# Mutating a nanobody against a putative ABC transporter ATP-binding protein

The target is a putative ABC transporter ATP-binding protein from Actinomycetes.

Target sequence: MSLALHGVTFRYDRHGPDVLQDVNLQVAPGRVVGLMAPSGGGKSTLLRIAALLLTPSAGEVSVCGQPVTATGYRVPAVLRRRTSLVAQSPRAATNPRFTLRHIVAEPLCSAAGQLRVDPRRHEERIAELADRVRLSADLLDRHPHQVSDGQLQRAALARALALRPALLLCDEPTAMLDAPTTAVIMRALSDEAGSGAAVLIAAHDRPLLTAVADEVLELGNH

Starting nanobody, numbered sequentially rather than by an antibody scheme: EVQLLESGGGLVQAGDSLRLSCAASGRTSSINGMGWFRQAPGKEREFVAAINLLFGWTYYADSVKGRFTISRDNAKNTVYLQMNSLKPEDTAIYYCAARGGFTSNPAAWGDGEAYWGQGTQVTVSS

The predicted pose of the binder on its target:
């Protein structure tokens, strides 16, 4: 399993309510799992636990067959490079001083041991990624404030795909986007699973999820 | 439960065209992927084409790209495979498949993952 959650429970405050309670979830290589919940029902919290950005209050997390208790910078680099997260807000998830080319290149440069984001050594891969998310060459040289939210989210998706992750986590990746942009993003996610990635997509739109997911799970308010 | 019925197979000469149809019935509202596979005598079943019913995305095996076109009619719960420029190596039983969610991974259409039709024979003489 590329992702396994067993009995995962989480609360932000030891005296507060459980945000997640006894959650069990598995995502195998090449599979898409959809995740639905009421607003405030813990979708983003679950994805951050799966991305190893939050430690669960109880239960176990396994990524790529390995039980993991480390979070953030303590996660081994080999494992971090095998997982990616697409956040709901691309403007909050990208450096506004970078061009889209630099945004896409960042994981490639980091994995290559480069101290600065320098896309010149990665031009072929960047072009492949841009094509997969339908970004024109002209857009790659623009900054976030010069592009639409949909264009920026496609760049953020290209960034998330850059290292060919084994596990791809998507937190409402098409929220507030128009239908053509939604179709581009969903196709890229479906195609990545078709190539062997495990994909977990949180969204509010059940027809959207059922179109690409092998399974749709419901989180409840407890 | 979903049932699939293929039609349109037959005997043709090399260079001819055929159009296969696959009509889905039963609990079709849960189906978002449909496709075609084929099995020649003595060979394993291989992927031909697939379509995502919500978005209309199409995928093809390399051996049929440019010659075959998959399409859909959601109002009739039917998909079609237009086969042009047929070759003797296209001779096979053609199976329609349907599954809940769409995938471009042919291996995810295996037994237990998808519903399958009975098949329709296509024979292309040289």
């Amino acid at each position: 399993m590329s992702l396994a959650l067993h009995g995962v429970t989480f609360r932000y405050d030891r005296h507060g309510p459980d945000v997640l309670q006894d959650v069990n979830l598995q995502v195998a290589p090449g599979r898409v799992v959809g995740l639905m919940a009421p607003s405030g029902g813990g979708k983003s919290t679950l994805l951050r636990i799966a991305a190893l950005l939050l430690t669960p209050s109880a239960g176990e997390v396994s990524v790529c067959g390995q039980p993991v208790t480390a979070t953030g910078y303590r996660v081994p680099a080999v494992l971090r490079r095998r997982t990616s997260l697409v956040a709901q807000s691309p403007r909050a998830a990208t450096n506004p001083r970078f061009t889209l080319r630099h945004i896409v290149a960042e994981p490639l440069c980091s994995a290559a041991g480069q101290l600065r984001v320098d896309p010149r050594r990665h031009e072929e891969r960047i072009a492949e990624l841009a094509d997969r998310v339908r970004l024109s060459a002209d857009l790659l040289d623009r900054h976030p404030h010069q592009v639409s939210d949909g264009q920026l989210q496609r760049a953020a998706l290209a960034r998330a795909l850059a290292l060919r992750p084994a596990l791809l986590l998507c937190d409402e990746p098409t929220a507030m986007l128009d239908a053509p942009t939604t179709a581009v993003i969903m196709r890229a996610l479906s195609d990545e699973a078709g190539s062997g990635a495990a994909v977990l997509i949180a969204a509010h739109d059940r027809p959207l999820l059922t179109a690409v997911a092998d399974e749709v799970l419901e989180l409840g308010n407890h | 439960e979903v049932q699939l019925l293929e039609s349109g197979g037959g005997l043709v000469q090399a260079g001819d065209s055929l159009r296969l149809s696959c009509a889905a019935s039963g609990r079709t509202s849960s189906i978002n992927g449909m496709g075609w596979f084929r099995q020649a005598p003595g060979k394993e079943r291989e992927f031909v084409a697939a379509i995502n019913l919500l978005f209309g995305w199409t995928y093809y095996a390399d051996s049929v790209k440019g010659r075959f076109t998959i399409s859909r009619d959601n109002a009739k719960n039917t998909v079609y495979l237009q086969m042009n420029s047929l070759k003797p190596e296209d001779t096979a039983i053609y199976y329609c498949a349907a599954r809940g969610g769409f995938t471009s991974n042919p291996a995810a259409w295996g037994d237990g993952e998808a519903y399958w039709g009975q098949g329709t024979q296509v024979t292309v003489s040289s």

None of these binders has been made or tested; all structures and binding effects are computed predictions.

## D111L

Problem: The binder's D111, in CDR3, has no stable contact with the target. Is binding better after D111L, or not?

Solution: Not better; it is predicted to be worse, so the starting design remains the running best. L111 only grazes the target's R31, and the binder's Y59 stops resting against target D191. Leucine may be a poor fit because it finds so little surface to bury.

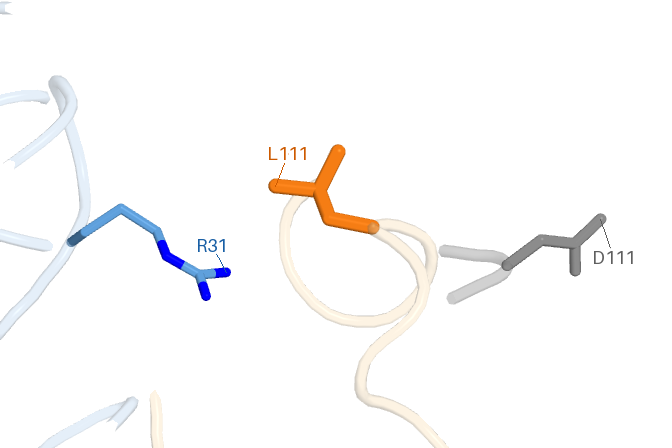
D111L near target R31, with the old binder laid onto the new pose, the old side chain gray, the new one orange and the target residue blue. Each close-up shows one of several predicted models, with close polar atoms joined by dashes; the discussion ignores those that don't recur across predictions.

## F55V

Problem: In CDR2, the binder's F55 nestles among the target's helical residues A183, M186, L208 and A211. Does the F55V variant lose affinity?

Solution: Yes, much of the predicted affinity is lost, and F55 stays. The variant has no reliably modelled pose. Valine is still hydrophobic, but probably too short to span the nonpolar patch that the ring covers.

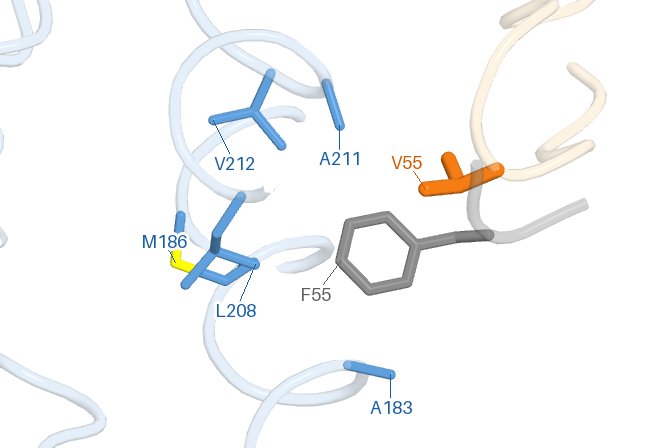
F55V with target A183, M186, L208, A211 and V212.

## F102E

Problem: The backbone of the binder's F102, in CDR3, hydrogen-bonds to that of target A211. How does F102E compare with the running best?

Solution: It is predicted to underperform by a wide margin and is dropped. No dependable pose emerges. Glutamate has the same backbone groups, so the likely cause is the exchange of a nonpolar ring for a charge.

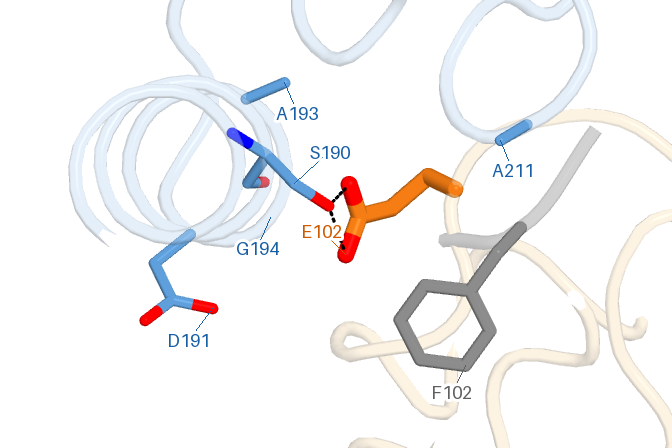
F102E with target S190, D191, A193, G194 and A211.

## E113D

Problem: The binder's E113, in CDR3, forms a salt bridge with target R31 but lies near target D214, another negative charge. How does E113D alter recognition?

Solution: Predicted recognition is essentially unchanged, and E113 stays. D113 keeps the salt bridge and is no longer close to D214, which suggests that either acid can serve here.

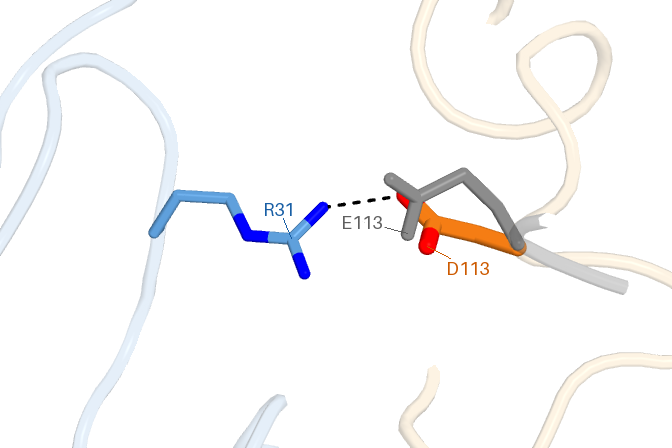
E113D with target R31.

## A108R

Problem: The binder's A108, in CDR3, just brushes target R31. Is A108R predicted to strengthen or weaken binding?

Solution: It is predicted to strengthen it, and this variant becomes the running best. R108 forms a salt bridge with target D214, hydrogen-bonds to the backbone of target G30, and lies against G30 and R31. These gains apparently outweigh the nearby positive charge of R31.

Elsewhere, the binder's N105 gains a hydrogen bond to the backbone of target G194. The binder's R99 is no longer close to R31, and its E113 loses both the bridge to R31 and its proximity to D214.

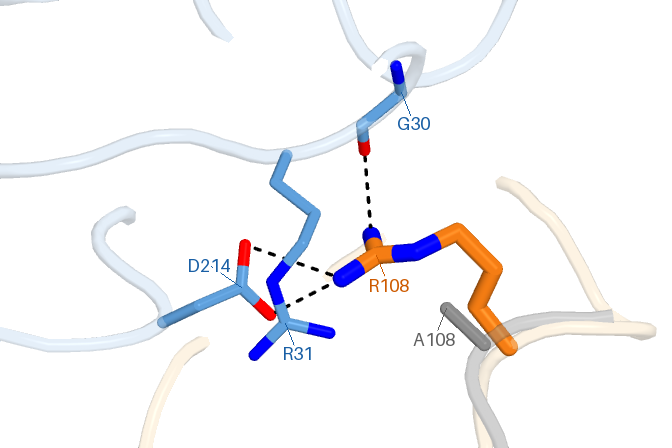
A108R with target G30, R31 and D214.

## D111L on top of A108R

Problem: In the running best, the binder's D111 now forms a salt bridge with target R31. Is D111L a good or bad idea in this setting?

Solution: A bad idea: predicted binding drops, and D111 stays. L111 makes no lasting contact. Losing the bridge may contribute, but this mutation also hurts without one, so a broader preference for an acid over a nonpolar side chain seems likely.

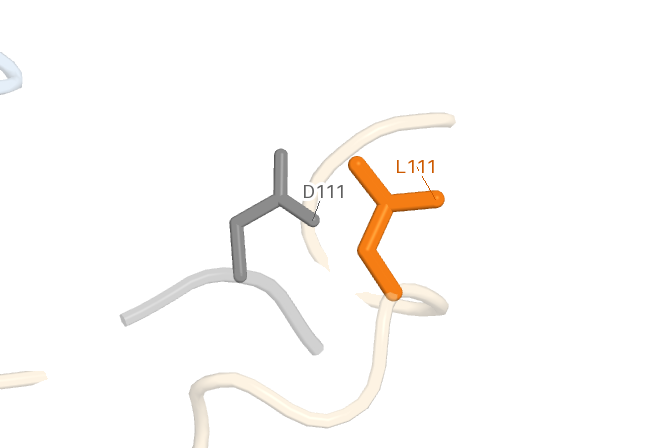
D111L, with the old binder laid onto the new pose and no target residue near enough to draw.

## N32D

Problem: In CDR1, the binder's N32 touches target T210 and A211 and hydrogen-bonds to the T210 backbone. Is binding better after N32D?

Solution: No, it is predicted to be worse, so N32 stays. D32 keeps only the A211 contact. Hydrogen bonds from the binder's Y59 to target R187 and from its F102 to A211 also disappear. Asparagine's amide can donate a hydrogen bond to a backbone carbonyl while aspartate cannot, which plausibly explains the loss.

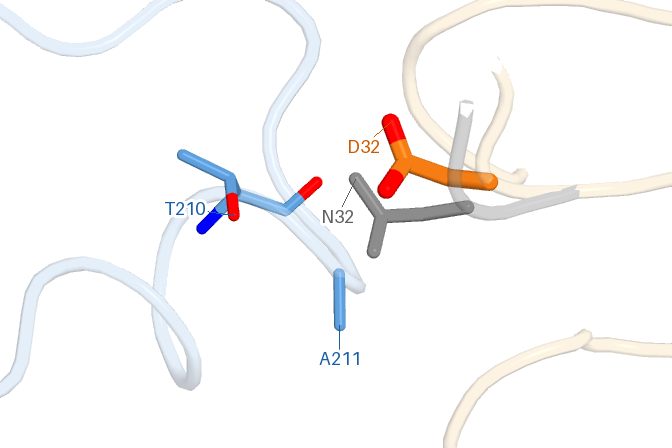
N32D with target T210 and A211.

## R108E

Problem: The binder's R108 engages target G30 and R31 and pairs with target D214. Does reversing its charge with R108E cost affinity?

Solution: Yes, predicted affinity falls sharply, and R108 is retained. The variant cannot be placed on the target with confidence. Although glutamate might seem a natural partner for R31, the results with alanine, arginine and glutamate together suggest that D214 is the charge that matters more here.

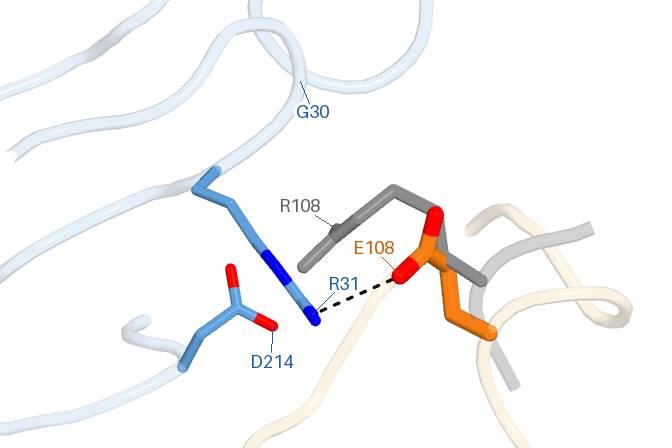
R108E with target G30, R31 and D214.

## G110K

Problem: The binder's G110, in CDR3, makes no persistent target contact. How does G110K measure up against the running best?

Solution: It is predicted to outperform it, so G110K is carried forward with A108R. K110 makes no persistent contact either, but the binder's E113 regains its salt bridge with target R31 and again lies near target D214. The benefit may be indirect, perhaps because replacing a flexible glycine changes the loop's shape.

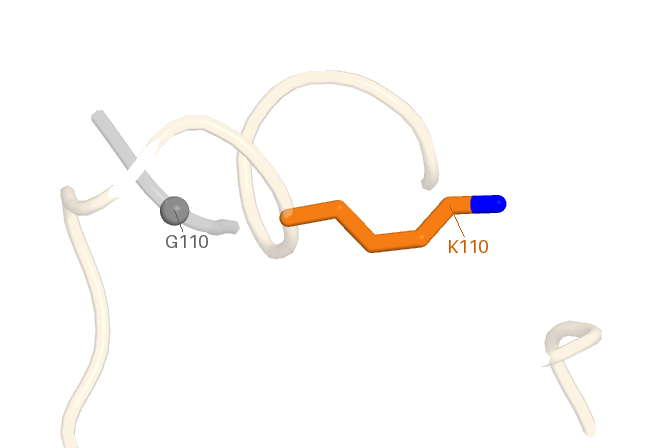
G110K, with no target residue within drawing range.

## Y59L

Problem: The binder's Y59, in CDR2, hydrogen-bonds to target R187 and D191 and leans on the latter. How does Y59L alter recognition?

Solution: Predicted recognition worsens, and Y59 stays. L59 has no consistent contact with the target. Leucine is shorter and lacks a hydroxyl, so it presumably cannot engage these charged helical residues.

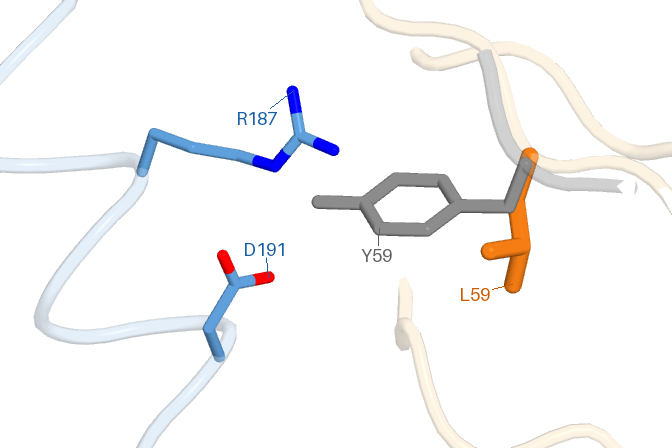
Y59L with target R187 and D191.

## P106F

Problem: The binder's P106, in CDR3, has no regular partner on the target. Should we expect P106F to strengthen or weaken binding?

Solution: It is predicted to strengthen binding, and P106F joins the running best. F106 also lacks a regular partner, and the binder's N105 loses its hydrogen bond to target G194. The contacts do not explain the gain, though removing proline's backbone constraint might help the loop settle.

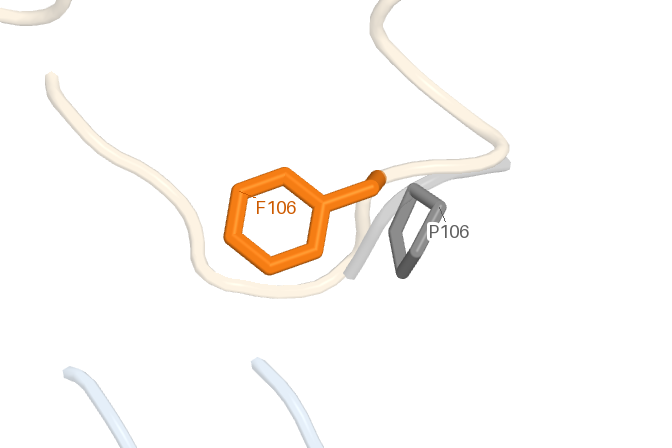
P106F, with no target residue close enough to show.

## F102Y

Problem: The binder's F102 still shares a backbone hydrogen bond with target A211. F102Y adds just a hydroxyl: good idea or bad?

Solution: Bad; predicted binding drops steeply, and F102 stays. Y102 keeps the backbone bond, so the contacts leave the loss unexplained. Taken with F102E, the result suggests that this position tolerates polar groups poorly.

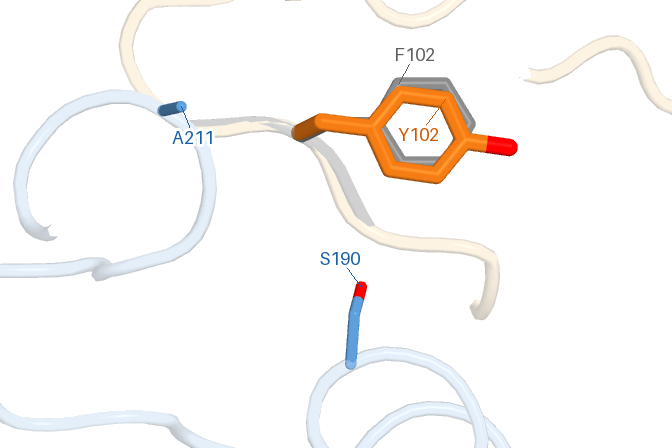
F102Y with target S190 and A211.

## T58S

Problem: The binder's T58, in CDR2, hydrogen-bonds through its backbone to target R187. Is binding better after T58S?

Solution: Not better; predicted binding is about the same, and T58 stays. S58 makes the same bond, which presumably has no need of threonine's methyl group.

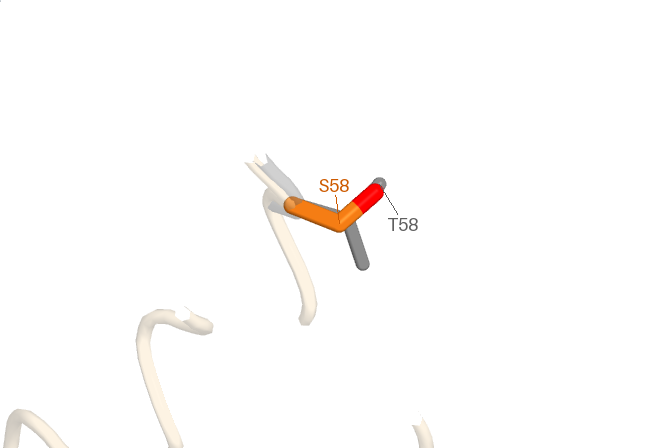
T58S, shown without target residues.

## G101S

Problem: The binder's G101, in CDR3, skims target T210, A211, V212 and A213. Does the G101S variant lose affinity?

Solution: No, predicted affinity is roughly preserved, and the running best is unchanged. S101 sits against V212 and A213 and hydrogen-bonds to the A213 backbone. However, the binder's N52 loses its hydrogen bond to the A211 backbone, while its F55 and W57 lose contact with target A211 and A183, respectively. Gains and losses appear to cancel.

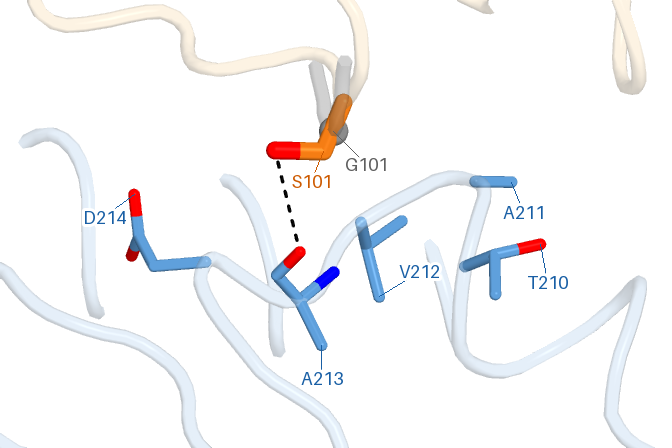
G101S with target T210, A211, V212, A213 and D214.

## The design with P106F, A108R and G110K

The best design overall carries these three CDR3 mutations. It has a confidently modelled interface and is predicted to bind far better than the starting nanobody.

Final sequence: EVQLLESGGGLVQAGDSLRLSCAASGRTSSINGMGWFRQAPGKEREFVAAINLLFGWTYYADSVKGRFTISRDNAKNTVYLQMNSLKPEDTAIYYCAARGGFTSNFARWKDGEAYWGQGTQVTVSS

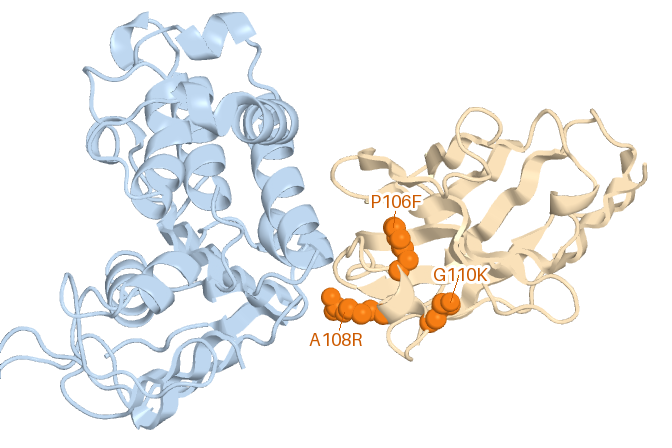
The whole final complex, with the target pale blue, the binder pale orange and the side chains that differ from the start as orange spheres.

## What does this target want from a binder?

The predictions favor aromatic CDR2 side chains against the target's helices: F55 on the patch of A183, M186, L208 and A211, W57 alongside it, and Y59 bonding to R187 and D191. The target's backbone at T210 and A211 takes hydrogen bonds from the binder's N32, N52 and F102.

In CDR3, they favor arginine at 108, joining R99 in pairing with target D214, and acids at 111 and 113 near target R31. The binder's F106 and K110 seem to help indirectly.

They argue against shrinking the binder's F55 or Y59 to aliphatic residues, placing an acid at 32 or 108, using leucine at 111, or adding polarity at 102, even a single hydroxyl.